# Reading a nanobody's interface with a HIT family protein

The target is a bacterial histidine triad (HIT) family protein from the Terrabacteria group.

Target sequence: MACFICEKHKGQINQPPGGYILEDEYWLVCHFPFQQAVLGQLVVESKRHFLDFSEMTLEEAQSYGVLMKRLYSALKQLKDYERIYSLMLLEGIPHFHVHLIPRDSNIRTKGIEFLSQNYSCDEEKACEFAIKMRKLLCK

The binder is a nanobody, a single antibody domain with three binding loops, CDR1 to CDR3.

Starting sequence: QLQLVESGGGLVQAGGSMRLSCAASGTIEYYEVGWHRQAPGKQRELVAKIYGGRTDYDDSVKGRFTISRDNTKNTVYLQMNSLKVEDTAVYYCAAENGWLTLTYYWGQGTQVTVSS

Predicted starting complex, target first:
């Protein structure tokens, strides 16, 4: 079954800014395209095609919790974000993925209002962010 | 912010062919892009959509219309073959970022008129 994330993982979609940040046995992590993302917005994508938590294996569920802790910690080392939202909708792409969307303390809109706005960021900065995150997560 | 411009519409005889183009002002690779049409006095209806390698078609056009995209040109096409008078409508290109946003971007439309 063709799906956008499966095609992306097979290399049939342009590389994410700065390349993938992290890959392990179950997960791929990247920065979202800079034309459509807050700087520092990450996507956690399952390697296996499944929809949601109900379809996770035990191993995937256990590794997910550890991964999310690592990602939040790394994000906060790069910048003192006031919030990091985790958002999973799965309406357009029925393949497990979670957005991590950081919000700076100087941004006045919060919650749903913040999440519903259209963002973009600088391409070079998105690539640099991904490289810094990859280095941080190697340790 | 994404702008969509349709082209390729016009007058065609029944049984003929026509290709519509939807040129985007930026990358559409992460968007679900679709063609919709609105005939006089009717509601706008989805005709075809493409997202990644997946395509879907309304039953009324299956086997006659083909949606495709060229990511290098940020363009989506609708090849319309075996046109019928009932295909007469204004055709709109729409894009939705299916990852998070509920916002649709719409073109201004292009008229397709199929004469008998």
């Amino acid at each position: 079954m063709a799906c956008f994330i499966c095609e992306k993982h097979k290399g049939q979609i342009n590389q994410p800014p700065g390349g993938y940040i992290l890959e392990d046995e179950y997960w791929l992590v990247c920065h979202f395209p800079f034309q459509q993302a807050v700087l520092g917005q990450l996507v956690v994508e399952s390697k296996r095609h499944f929809l949601d938590f109900s379809e996770m294996t035990l191993e995937e569920a256990q590794s997910y919790g550890v991964l999310m802790k690592r990602l939040y910690s790394a994000l906060k080392q790069l910048k003192d974000y006031e919030r990091i939202y985790s958002l999973m909708l799965l309406e357009g792409i029925p393949h497990f993925h979670v957005h991590l969307i950081p919000r700076d303390s100087n941004i006045r809109t919060k919650g749903i209002e913040f999440l519903s706005q259209n963002y973009s960021c600088d391409e070079e900065k998105a690539c640099e962010f991904a490289i810094k995150m990859r280095k941080l997560l190697c340790k | 912010q994404l702008q969509l411009v349709e082209s390729g519409g016009g007058l065609v005889q029944a049984g003929g062919s026509m290709r519509l183009s939807c040129a985007a002002s930026g990358t559409i690779e992460y968007y679900e892009v679709g063609w919709h049409r609105q005939a006089p006095g009717k509601q706008r209806e989805l005709v075809a959509k493409i997202y990644g390698g997946r395509t879907d078609y309304d039953d009324s056009v299956k086997g006659r219309f083909t949606i495709s995209r060229d990511n290098t040109k940020n363009t989506v096409y609708l090849q319309m073959n075996s046109l019928k008078v009932e295909d007469t409508a204004v055709y709109y290109c729409a894009a939705e970022n299916g990852w998070l946003t509920l916002t649709y971007y719409w073109g201004q439309g292009t008229q397709v008129t199929v004469s008998s």

Residues are numbered sequentially along each chain, not by an antibody scheme. The site on the target includes its N-terminal M1 and A2, a helix bearing F4, I5, E7 and K8, and strand residues L87, H97 and H99. Loops around I13, P33 and G92 also contribute.

All structures and binding effects here are computed, and would need confirming by experiment. Each candidate is made from, and compared with, the best design so far, called the working design.

## The target's N-terminus and nearby loops

The binder's Y30 lies against target F4, K8, I13, F32 and P33, its Y31 touches target Q36, and its G53 backbone hydrogen-bonds to target E7. Does the nanobody bind better with Y30→K, Y31→P and G53→D?

No, it is predicted to bind far worse, and the starting design stays. No reliable pose emerges. Lost aromatic packing, a proline-constrained backbone or an acid beside target E7 could each be responsible.

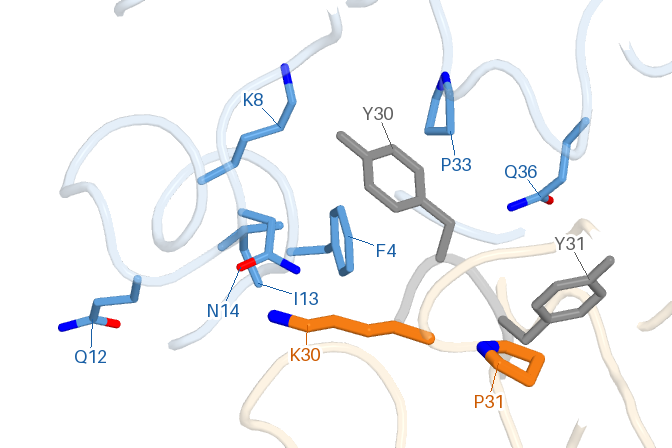
Y30→K and Y31→P are laid onto the earlier pose, with old side chains gray, new ones orange and target residues, including F4, P33 and Q36, blue. The close-ups each come from a single predicted structure, whose polar contacts are dashed; some don't hold up in repeat predictions, and the text doesn't count them.

The binder's G52 only grazes target F4 and E7, its R54 hardly reaches target A2, and its Y105 hydrogen-bonds to target N118. Would you expect G52→L, R54→Q and Y105→F to loosen its hold?

Yes, the predicted hold loosens, and the edits are dropped. The candidate cannot be placed with confidence. Leucine adds bulk and phenylalanine lacks tyrosine's hydroxyl, but we cannot single out a cause.

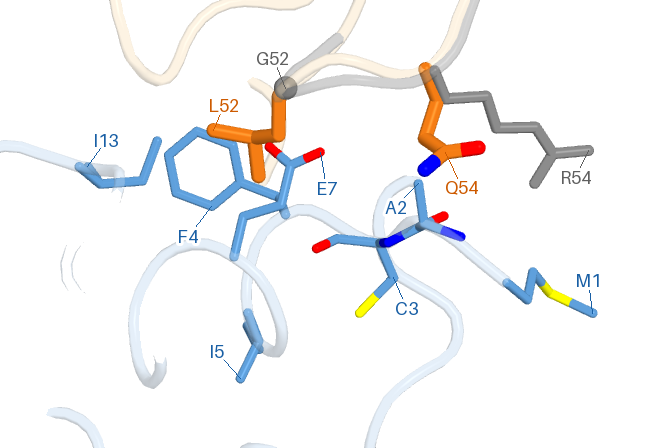
G52→L and R54→Q are laid onto the earlier pose near target A2, F4 and E7.

Now take the binder's R54 alone, with its marginal contact to target A2. Would the R54→S candidate bind better or worse than the working design?

Better, by prediction, so S54 is carried forward. Serine hydrogen-bonds to target E7 and the backbone of target A2. Binder K49 and F51's predecessor aside, the loop as a whole gains contact: K49 and Y51 now reach target M1. Elsewhere, binder L102 meets target E91, while binder Y30 leaves target I13. A short polar side chain probably lets CDR2 settle closer.

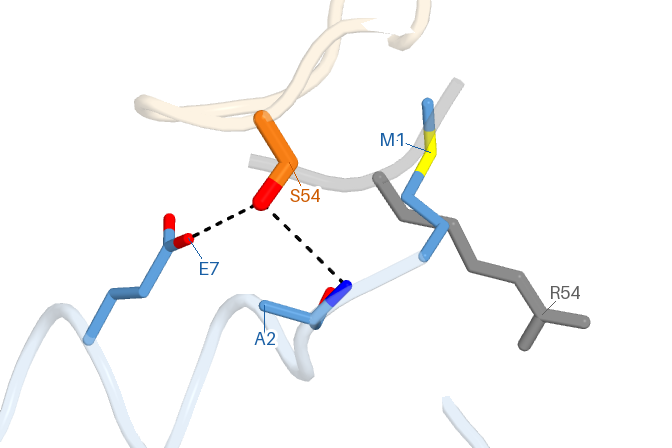
R54→S is shown with target M1, A2 and E7.

## CDR3 against the strands

The binder's L100 rests on target L87 and H99. What's the verdict on L100→I?

Favourable: predicted binding improves, and I100 joins the working design. Isoleucine keeps the same partners, while binder N97 loses its hydrogen bond to target Q36. These contacts do not explain the gain, though branching nearer the backbone may fit this surface better.

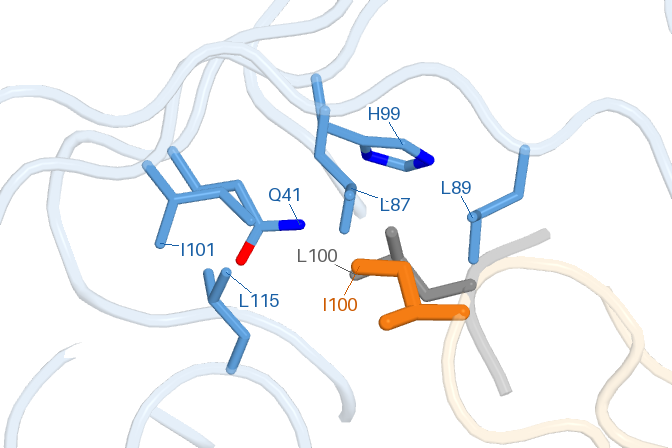
L100→I is shown with target L87, L89, H99 and I101.

## CDR2 beside target E7

The binder's G53 has only its backbone hydrogen bond to target E7. Does G53→T compromise binding?

No, it is a predicted improvement, and T53 is kept. Threonine preserves the backbone bond and adds one from its hydroxyl to target E7. A carboxylate is a good hydrogen-bond acceptor, which plausibly explains the benefit.

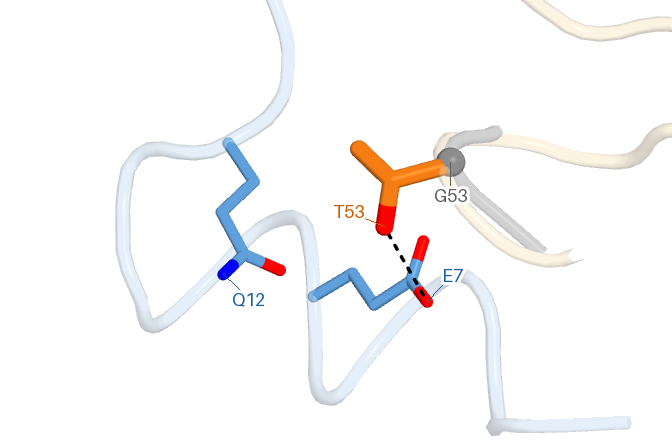
G53→T is shown with target E7 and Q12.

In the working design, S54 nestles against target M1 and A2 and hydrogen-bonds to the A2 backbone. Does the nanobody bind better with S54→F?

No, modelled binding is worse, so serine stays. The ring touches target A2, C3 and E7, but the hydrogen bond goes, and neither this residue nor binder K49 still packs against target M1. Extra nonpolar surface apparently cannot replace a close polar fit.

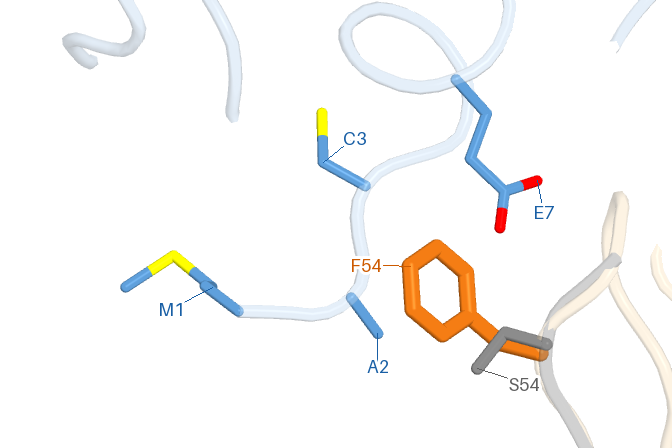
S54→F is shown with target M1, A2, C3 and E7.

## CDR3 and the target's loop, helix and histidines

The binder's L102 leans on target E91. Would you expect L102→Y to loosen the hold?

No, the predicted hold is essentially unchanged, and L102 remains. Tyrosine adds contact with target L89 and a hydrogen bond to the target's E91 backbone, but the backbone bond between binder G98 and target G92 disappears. Gains and losses may cancel.

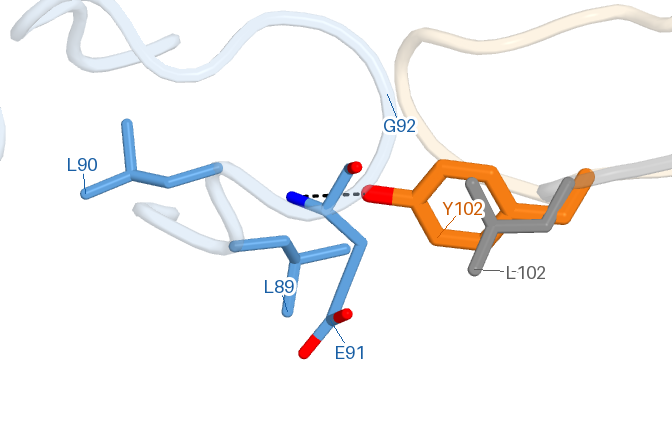
L102→Y is shown with target L89, E91 and G92.

The binder's W99 sits among target F4, I5, F32, I93, H97 and H99. Would the W99→F candidate bind better or worse than the working design?

Far worse, according to the prediction, and tryptophan stays. Without a trustworthy pose, we can only infer that the smaller ring fails to span a pocket running from helix to strand. Being aromatic seems insufficient.

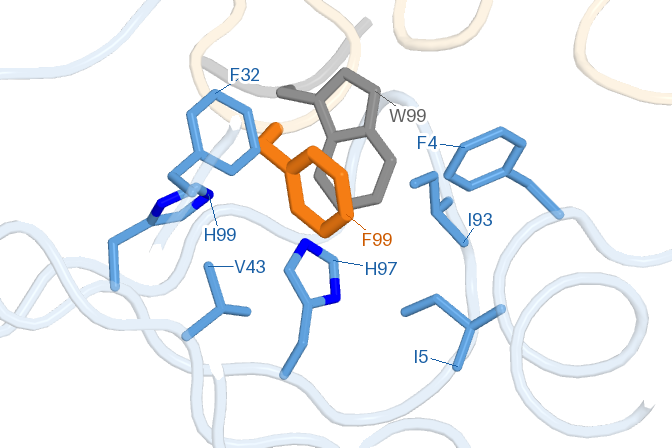
W99→F is shown with target F4, F32, H97 and H99.

## CDR2 along the helix

The binder's T53 hydrogen-bonds to target E7 through both backbone and side chain. What's the verdict on T53→Q?

Neutral: computed binding is about the same, and T53 is retained. Glutamine keeps the backbone bond, lies against target E7 and Q12, and hydrogen-bonds to the Q12 backbone. Binder S54 also gains a backbone bond to target E7. Together these may make up for the missing hydroxyl.

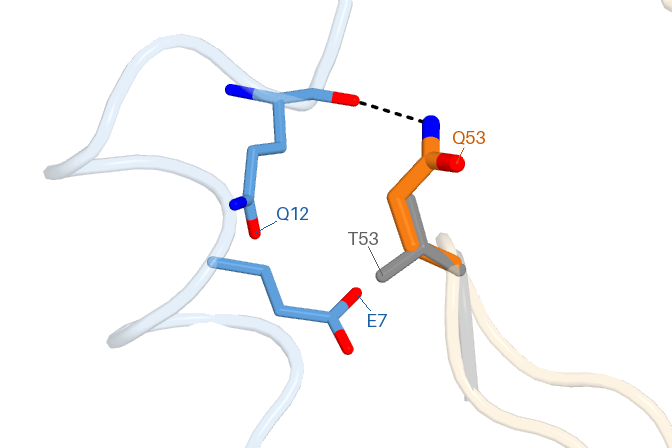
T53→Q is shown with target E7 and Q12.

Next door, the binder's G52 just brushes target F4, E7 and I13. Does G52→S compromise binding?

Yes, predicted binding is far weaker, so glycine stays. Serine presses on target F4 and E7, and binder N97 regains its bond to target Q36, but binder T53 loses its backbone bond to target E7. Even a small side chain may displace the loop or disfavour a backbone shape that glycine allows.

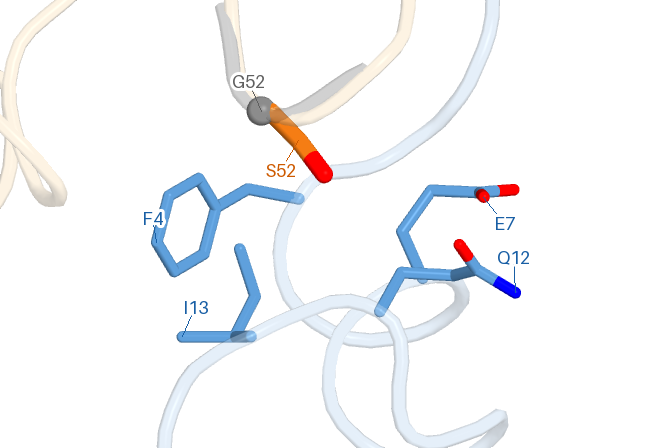
G52→S is shown with target F4, E7, Q12 and I13.

## Contacts across the binding loops

The binder's Y31 touches target Q36, and its Y51 covers target F4 and I93. Its S54 meets target M1 and A2, bonding to the A2 backbone. Does the nanobody bind better with Y31→W, Y51→F and S54→R?

No, it is predicted to bind worse, and the candidate is set aside. W31 touches and hydrogen-bonds to target Q36, F51 keeps tyrosine's partners, and binder T53 gains packing against target E7. However, R54 only skims the target, and binder K49 loses target M1. Arginine is the likeliest culprit, since it fared worse than serine when that was the only difference.

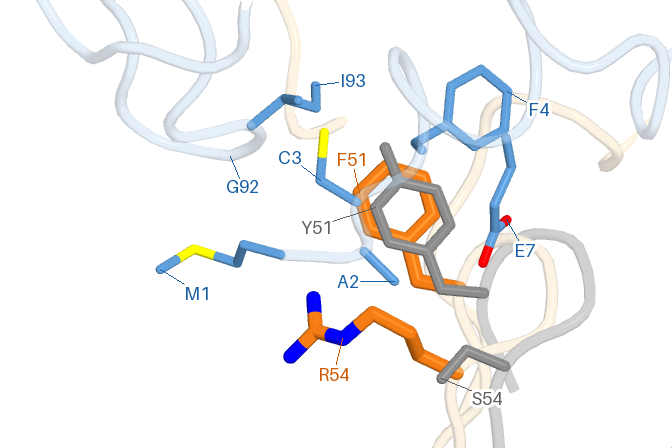
Y51→F and S54→R are shown with target M1, A2, F4 and I93.

The binder's Y30 contacts target F4, K8, F32 and P33, its T55 scarcely meets target M1, and its W99 fills the pocket by target H97 and H99. Would you expect Y30→F, T55→S and W99→M to loosen the hold?

Yes, the modelled hold loosens greatly, and none of the edits is kept. There is no dependable pose to inspect. Trading the broad, rigid indole for flexible methionine is a reasonable suspect, although the other edits may contribute.

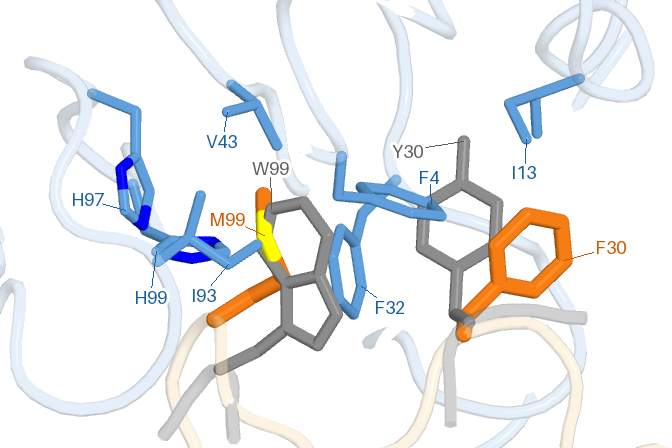
W99→M and Y30→F are shown with target F4, I13, F32 and H99.

Consider the binder's W99 by itself, reaching from target F4 and I5 to target H97 and H99. Would the W99→T candidate bind better or worse than the working design?

Far worse in the prediction, so W99 remains. Again the pose is uncertain. Threonine probably leaves much of the pocket empty, in keeping with the other candidates that put something smaller here.

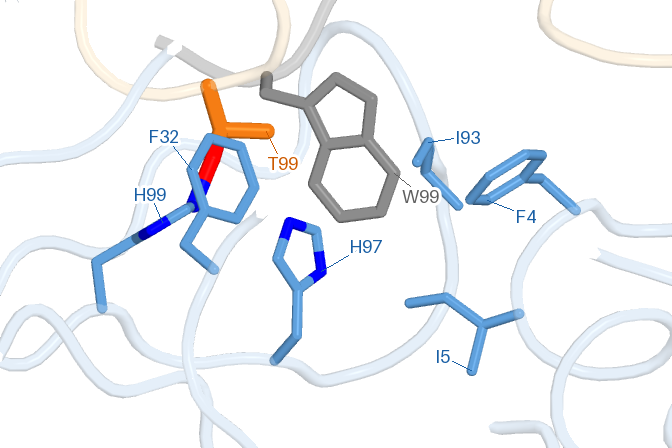
W99→T is shown with target F4, I5, H97 and H99.

## The rim, from target Q35 to G92 and E7

The binder's T27 rests against target Q35. What's the verdict on T27→H?

Neutral, with predicted binding about unchanged, so the edit is not adopted. Histidine also touches target Q35, and binder T53 picks up contact with target Q12. The ring finds no new partner, which may be why it adds nothing.

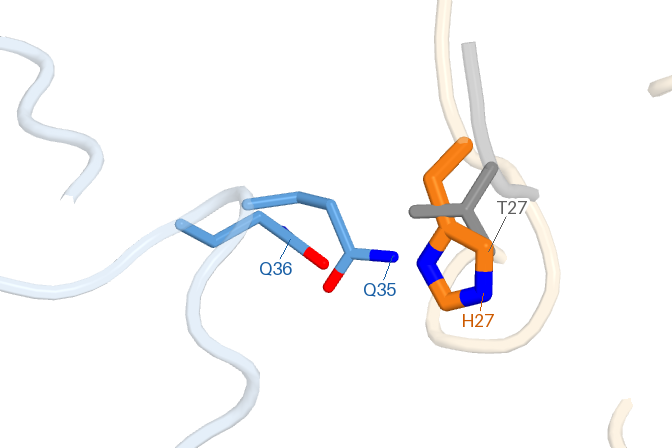
T27→H is shown with target Q35 and Q36.

The binder's T27 still touches target Q35, its Y51 lies on target F4 and I93, and its G98 shares a backbone hydrogen bond with target G92. Do T27→L, Y51→F and G98→A compromise binding?

No, they improve predicted binding, and all three enter the working design. L27 reaches target P33 as well as Q35, F51 keeps the same partners, and A98 exchanges the hydrogen bond for packing against target G92. Binder T53 gains packing against target E7, while binder Y30 loses target K8. Better nonpolar fit is a plausible reason, but no single edit can take the credit.

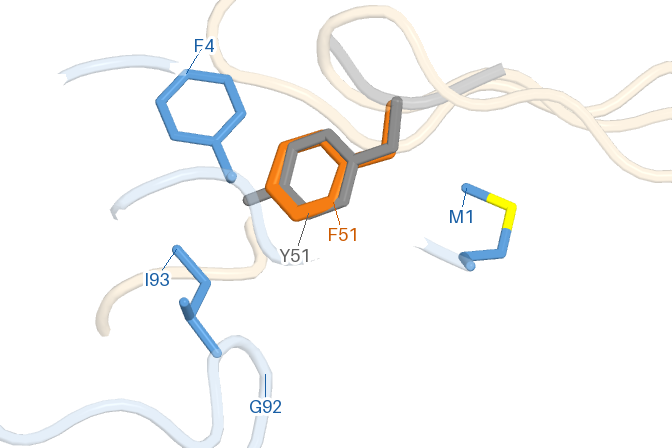
Y51→F is shown with target M1, F4, G92 and I93.

The binder's T53 now lies against target E7 while bonding to it through backbone and hydroxyl. Does the nanobody bind better with T53→N?

No, computed binding is worse, and threonine stays. Asparagine keeps the backbone bond and adds one to the target's Q12 backbone, but its side chain does not engage target E7. Threonine and glutamine both do, whereas glycine cannot, suggesting that this contact is what counts.

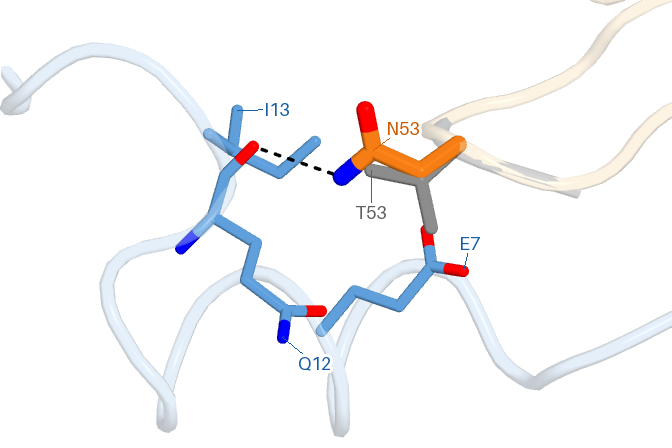
T53→N is shown with target E7, Q12 and I13.

The binder's L27 touches target P33 and Q35, its S54 holds target M1 and A2, and its A98 meets target G92. Would you expect L27→T, S54→R and A98→G to loosen the hold?

Yes, the predicted hold loosens, and the working design stands. G98 recovers its backbone bond to target G92, and binder T101 bonds to target N118. But T27 misses target P33, R54 lacks the bond to target A2, and binder K49 loses target M1. Arginine probably contributes again, although its share cannot be separated.

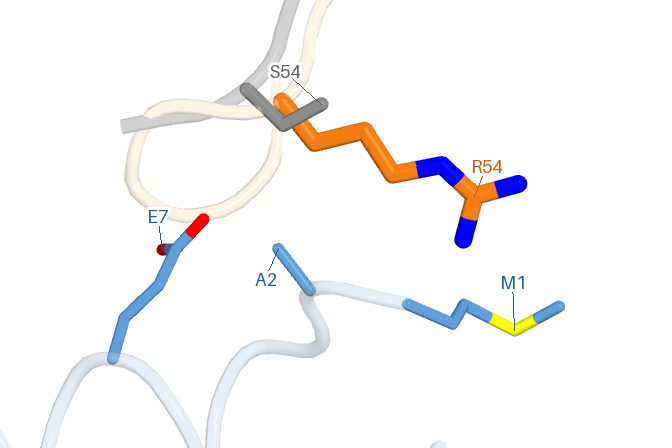
S54→R is shown with target M1, A2 and E7.

## The whole interface

The best design carries T27→L, Y51→F, G53→T, R54→S, G98→A and L100→I. It is predicted to bind far better than the start, and its interface is modelled with confidence.

Final sequence: QLQLVESGGGLVQAGGSMRLSCAASGLIEYYEVGWHRQAPGKQRELVAKIFGTSTDYDDSVKGRFTISRDNTKNTVYLQMNSLKVEDTAVYYCAAENAWITLTYYWGQGTQVTVSS

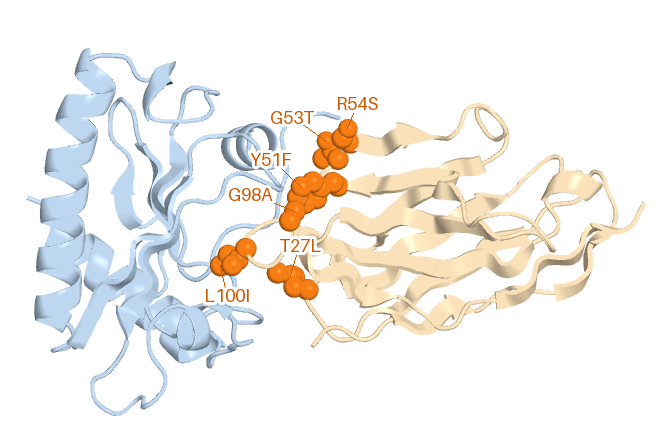
The final complex shows the target in pale blue and the binder in pale orange, with side chains that differ from the start as orange spheres.

So what does this target want? At the centre, the predictions favour the binder's large W99 in the pocket lined by target F4, I5, F32, I93, H97 and H99, with binder I100 alongside on the strands. The binder's aromatic Y30 and F51 also gather around target F4.

In CDR2, they favour glycine at 52, a side chain at 53 that engages target E7, such as threonine or glutamine, and a small hydrogen-bonding serine at 54. Binder L27, F51 and A98 are favoured as a group. Binder E29 bonds to target N14, but its importance is untested.

The predictions argue against shrinking binder residue 99, adding a side chain at 52, placing asparagine at 53, or putting bulky arginine or phenylalanine at 54. A new contact needs weighing against whatever it displaces nearby.